# Single mutations in a nanobody designed against a bacterial calcium-binding protein

The target was a bacterial calcium-binding protein.

Target sequence: MPQLVHTPNSQLAGLFTMMEDNLRLPFETEIFGLKVTVERIDLTEGDEIVAVCKRSGKRQKVPILDLSLPSPPPEGAEWIAAYRYWRRGLQ

Starting nanobody (VHH), numbered sequentially rather than by an antibody scheme: EVQLVESGGGLVQPGRSLTLSCAASGFTLSGRDTGWYRQAPGKQRELVAAIVGDELNYADSVKGRFTISRDNAKNSIYLQMNSLRPEDTALYYCAAGVEEDEYLYWGQGTQVTVSS

Backbone model:
């Protein structure tokens, strides 16, 4: 059975899985100076890891690399740094 | 095509002023949360000023010195920066977000350097 392999998708899927398993959720941060809760992460069809953020009952998706992290950062945040490093290598 | 384009950065001496501009194309800024962030080397991108609904939010470090404004007719936002300090040195980004299921949009940034 032939297998279609998307090499960037395989590495990205691995990073996403490690982040999903290890990043402590939920955690709070701020967008535009307002508190939001990061409830989960998702992997988009555009091969980007996003944070699903909630504010006042509404949700928005923010690229995880654009998100400000709290101080101290959540447990597992090293996987966000690994993803950032991996994305720079694709450029 | 959606774009945010910043301008107005430069090299200035401490105590001087600059005005940054950000023009949006491909979408309408009116009705959206929008603002300015900045990032110095080795630091996280941090909020400078934002317009959220009817409210203005400022970082504590810039309150009283910086003013954000929006001109809906020009589809633009501005950052008036007064009494500049060396710690204001950073790449300044315009950002616009987002209703549900929309991403944040970012510009490419404009450099502000405050040095003697």

All structures and outcomes below were computed rather than measured, and real binding may differ.

## Round 1: A96V

The CDR3 mutation A96V was predicted to leave binding essentially unchanged and was not kept. Alanine only grazed target F32, and the larger valine did no more.

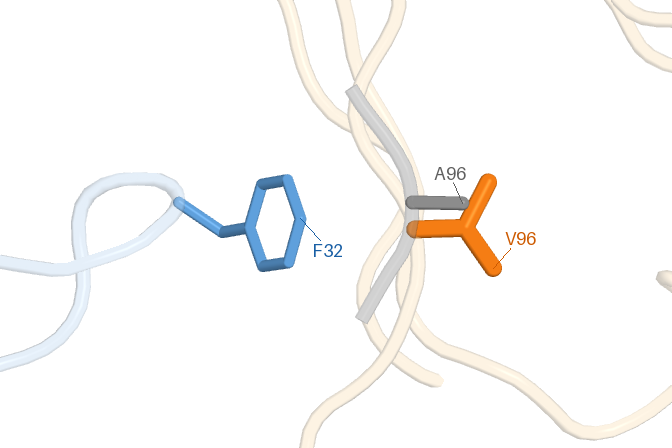
A96V near target F32, with the old side chain in gray, the new one in orange and the target in blue. Here and below, any dashes link polar atoms that lie close in one sampled model; the discussion ignores those that don't recur across predictions.

## Round 2: G35Y

G35Y, in CDR1, was predicted to weaken binding severely and was discarded. Glycine lay just within reach of target F32, whereas the tyrosine variant could not be placed reliably on the target. The added ring probably took space that F32 needed.

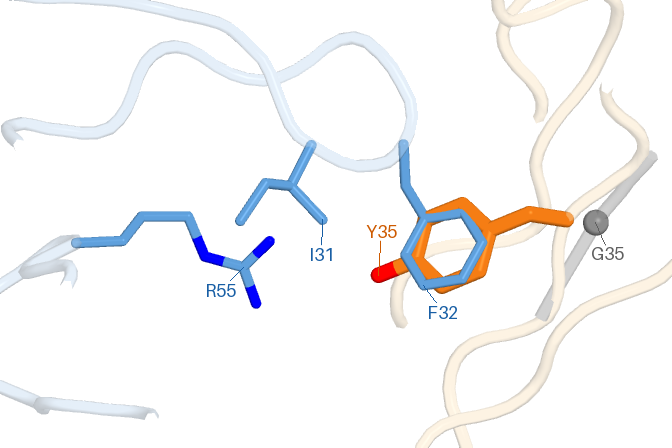
G35Y laid onto the earlier design's pose, with target I31, F32 and R55.

## Round 3: E55S

The CDR2 mutation E55S outperformed the starting design in silico, giving a new best design so far. Neither glutamate nor serine touched the target consistently, so the contacts did not explain the gain.

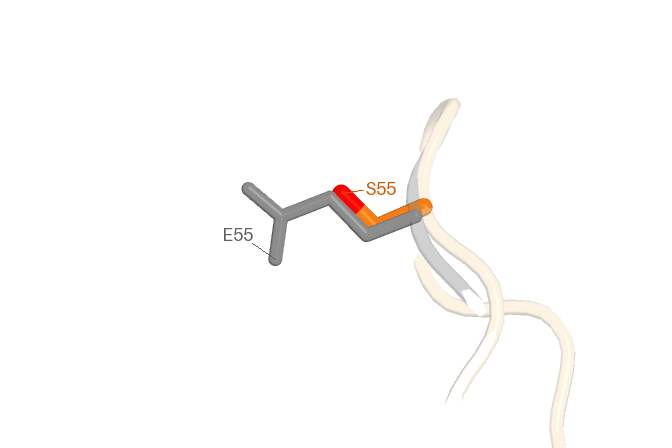
E55S, with no target residue close enough to be drawn.

## Round 4: Y103T

Added to the E55S design, Y103T in CDR3 was predicted to impair binding and was dropped. Tyrosine lay against target V50 and K61, while threonine met K61 and P63. Binder E100 gained contact with target R59, but this apparently did not make up for losing the ring's reach to V50.

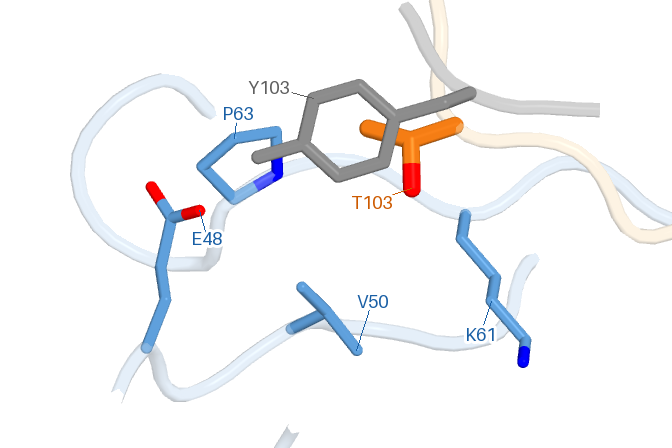
Y103T with target E48, V50, K61 and P63.

## Round 5: G97R

G97R, in CDR3, underperformed the best design so far in silico and was not retained. Glycine only brushed target F32 and Q60, whereas arginine rested against Q60. That contact may have been too little to repay the cost of confining a flexible, charged side chain.

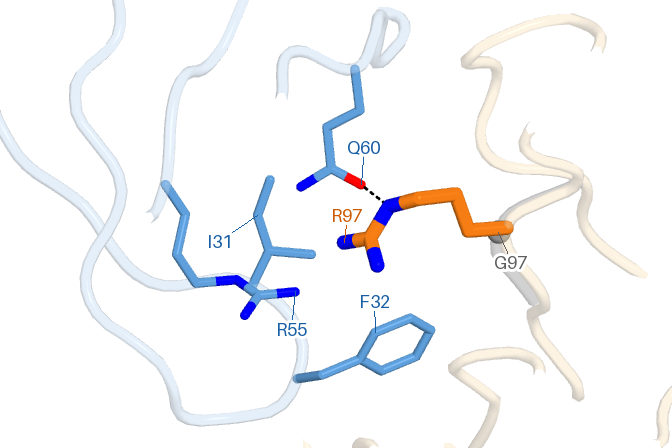
G97R with target I31, F32, R55 and Q60.

## Round 6: A50M

In CDR2, A50M was predicted to be highly damaging and was rejected. Alanine sat directly against target F32, and methionine yielded no dependable model of the complex. As at binder position 35, a larger side chain probably crowded the phenylalanine.

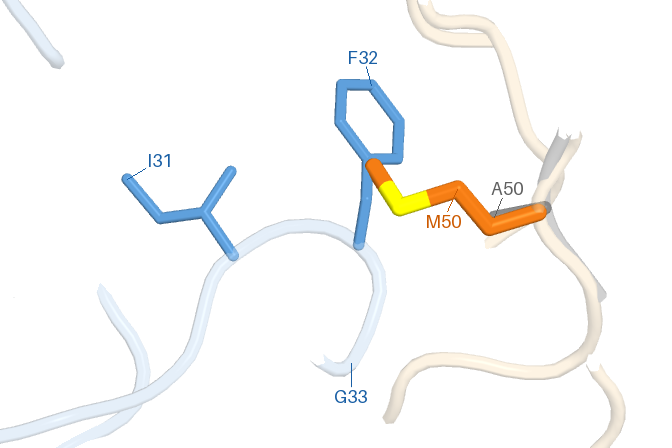
A50M laid onto the earlier design's pose, with target I31, F32 and G33.

## Round 7: G97Y

G97Y was predicted to strengthen binding and joined E55S in the best design so far. Where glycine had made only glancing contact, tyrosine lay against target Q60, and binder framework residue W106 gained contact with target P63. A broad, rigid ring may have suited this surface better than arginine's flexible chain.

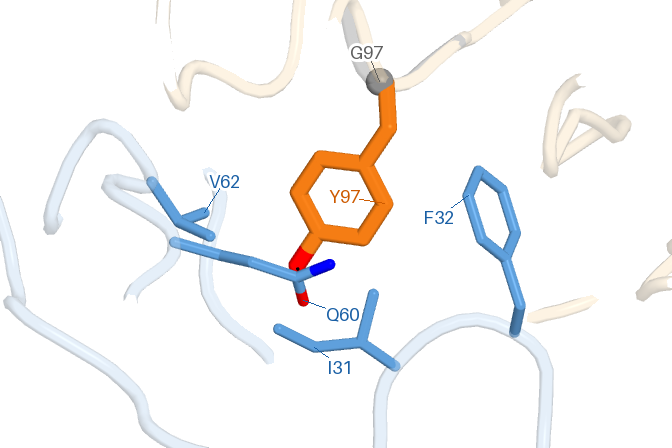
G97Y with target I31, F32, Q60 and V62.

## Round 8: L104V

The CDR3 mutation L104V was predicted to improve binding and was carried forward with E55S+G97Y. Both residues contacted target F32 and V62 and formed a backbone-to-backbone hydrogen bond with target K61. Elsewhere, binder E102 gained contact with target R59, while binder V52 lost contact with F32. Valine, smaller and inclined to extended conformations, may have helped CDR3 settle along the target strand.

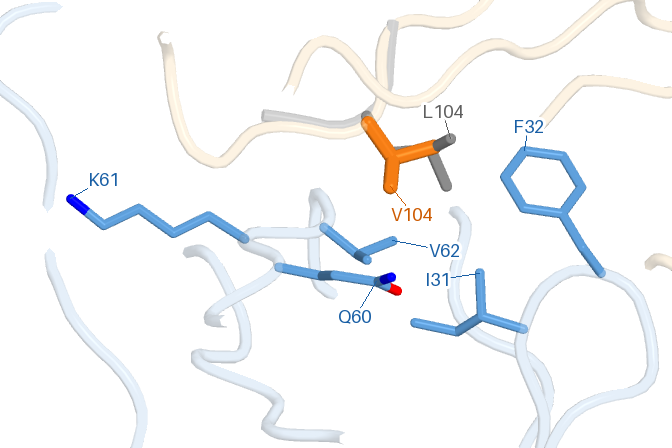
L104V with target I31, F32, Q60, K61 and V62.

## Round 9: Y97W

Y97W was predicted to be tolerated but offered no clear gain, so tyrosine stayed. Tryptophan kept the contact with target Q60 but lacked the hydrogen bond that tyrosine made to the backbone of target R59. It also reached target K58, which formed a salt bridge with binder E99. These gains and losses appeared to cancel.

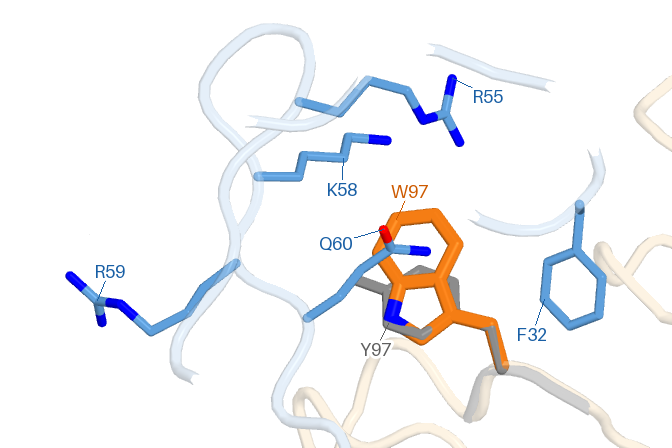
Y97W with target F32, R55, K58, R59 and Q60.

## Round 10: A95W

A95W, in CDR3, was predicted to impair binding greatly and was discarded. Alanine had touched target F32, but with tryptophan no credible binding arrangement emerged. This again suggested that the small residues around F32 left it necessary room.

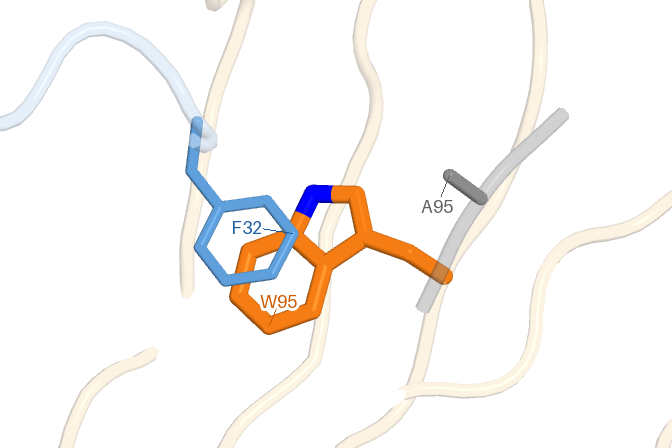
A95W with target F32.

## Round 11: Y103V

With Y103V, the nanobody underperformed the best design so far in silico, and tyrosine was retained. Tyrosine hydrogen-bonded to target E48 and spread across V50, K61 and P63, whereas valine only skimmed K61. A new salt bridge between binder E99 and target K58 did not compensate. Like threonine, valine was probably too short to span this patch.

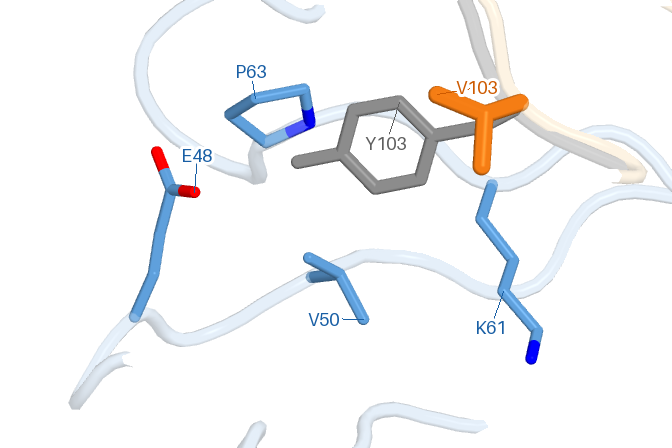
Y103V with target E48, V50, K61 and P63.

## Round 12: Y97L

Y97L was predicted to weaken binding and was set aside. Leucine still met target Q60, and binder V52 regained contact with target F32, but the hydrogen bond to the target R59 backbone disappeared. Hydrophobicity alone seemed a poor substitute for a large, flat ring.

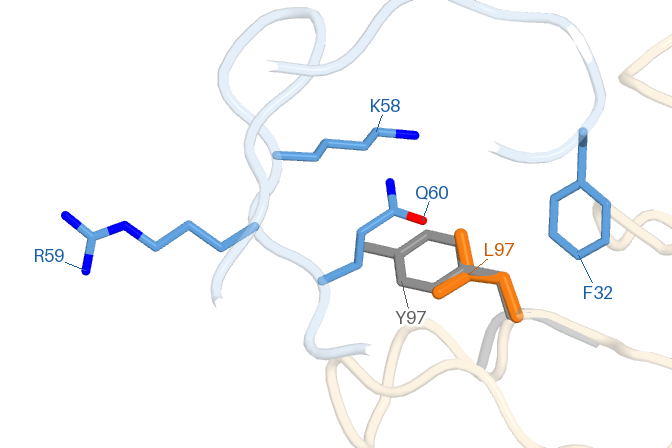
Y97L with target F32, K58, R59 and Q60.

## Round 13: Y97H

Y97H underperformed in silico and was not adopted. Histidine preserved the contact with target Q60 but not the hydrogen bond to R59. Binder E99 paired with target K58 and binder V104 reached Q60, while binder W106 lost target P63. The result suggested that ring size mattered as well as aromaticity.

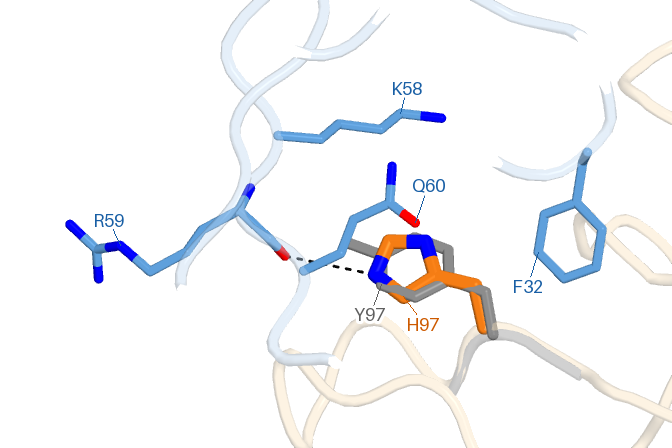
Y97H with target F32, K58, R59 and Q60.

## Round 14: Y97E

The mutation Y97E was predicted to be damaging and was dropped. Glutamate lost the hydrogen bond to target R59 but lay against target K58 and Q60. It formed a salt bridge with K58, as did binder D33 and E99. Charge pairs converging on one lysine were apparently worth less than the tyrosine, perhaps because charged groups must shed water to pair.

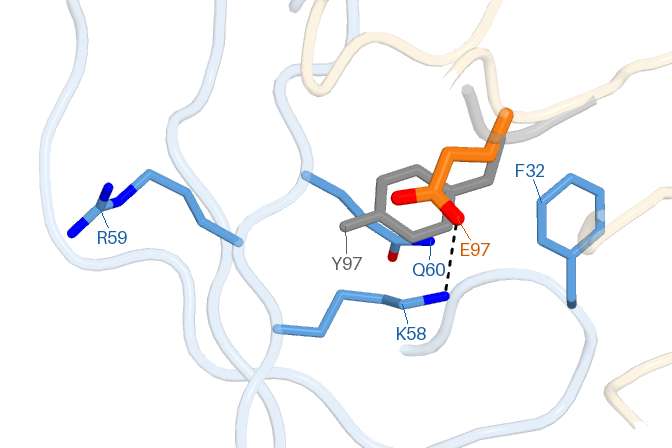
Y97E with target F32, K58, R59 and Q60.

## Round 15: V104E

V104E was predicted to weaken binding sharply and was rejected. Glutamate kept valine's contacts with target F32 and V62 and the backbone hydrogen bond with K61, and added a hydrogen bond to Q60. Binder E102, however, lost its packing against target R59. The likeliest cost was placing a charge against two nonpolar side chains.

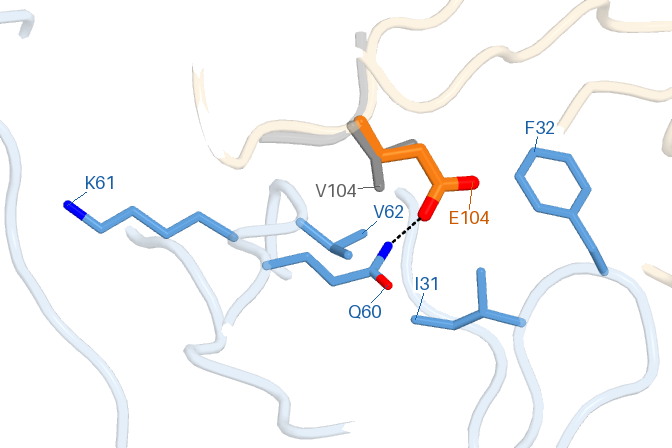
V104E with target I31, F32, Q60, K61 and V62.

## Round 16: S55K

In CDR2, S55K was predicted to be neutral, and serine remained. Neither residue made lasting contact with the target. Because lysine matched serine, the gain in round 3 may have come from removing glutamate, although no contact showed why.

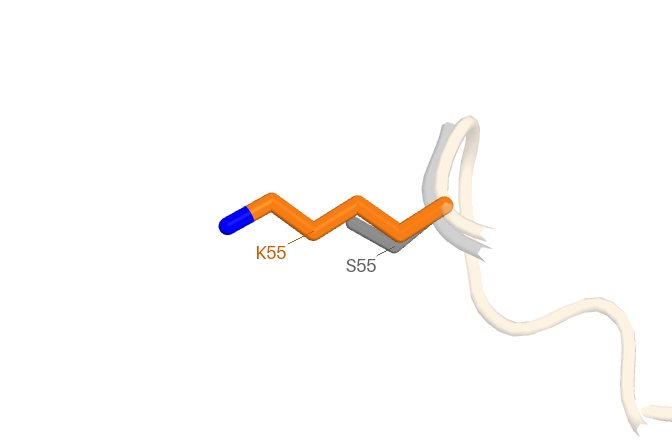
S55K, with no target residue near enough to be shown.

## Round 17: V104T

V104T was predicted to impair binding and was not kept. Threonine retained the contact with target F32 and the backbone hydrogen bond with K61, but lost V62. It gained a hydrogen bond to target Q60, and binder E99 formed a salt bridge with target K58. Since threonine resembles valine in shape, the result pointed to a preference for a nonpolar side chain, consistent with the larger penalty for glutamate.

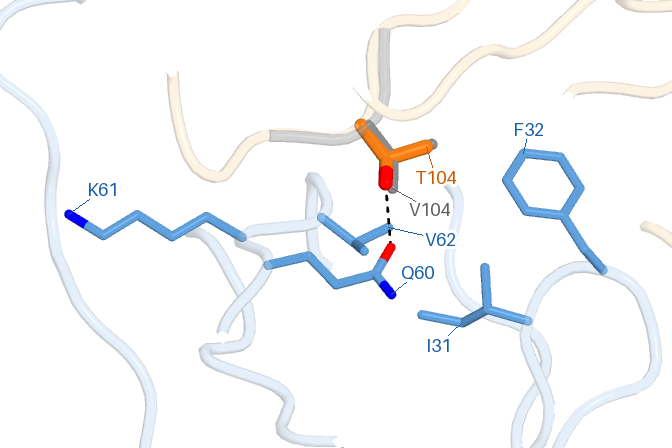
V104T with target I31, F32, Q60, K61 and V62.

## Final design and predicted preferences

The best design overall carried E55S+G97Y+L104V. It far outperformed the starting nanobody in silico, and its interface was predicted with confidence.

Final sequence: EVQLVESGGGLVQPGRSLTLSCAASGFTLSGRDTGWYRQAPGKQRELVAAIVGDSLNYADSVKGRFTISRDNAKNSIYLQMNSLRPEDTALYYCAAYVEEDEYVYWGQGTQVTVSS

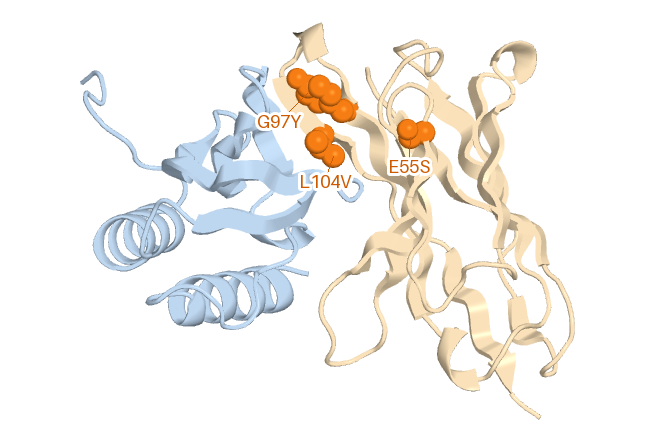
The final complex, with the target in pale blue, the binder in pale orange and the side chains changed by E55S+G97Y+L104V as orange spheres.

The predictions favored a binder that enclosed target F32. Binder D33, Y37, L47, A50, A95 and V104 surrounded this residue, while Y37 and N57 hydrogen-bonded to its backbone. Binder D33, R45 and E102 formed salt bridges with target R55, D66 and R59, respectively, and binder W106 lay against target P63 and D66, although no mutation tested those contacts.

Along the target strand from R59 to P63, CDR3 was held by backbone hydrogen bonds from binder E102 and V104 to target K61. Here the predictions favored a large aromatic residue at binder position 97 (tyrosine or tryptophan), tyrosine at 103 and a compact, nonpolar valine at 104. Away from the contacts, serine or lysine was preferred to glutamate at 55.

The changes to avoid, by these predictions, were bulky side chains at binder positions 35, 50 and 95, smaller or charged replacements for Y97, short side chains at 103, and polar or charged ones at 104. Extra salt bridges and hydrogen bonds generally did not offset the loss of well-fitted aromatic or nonpolar contact.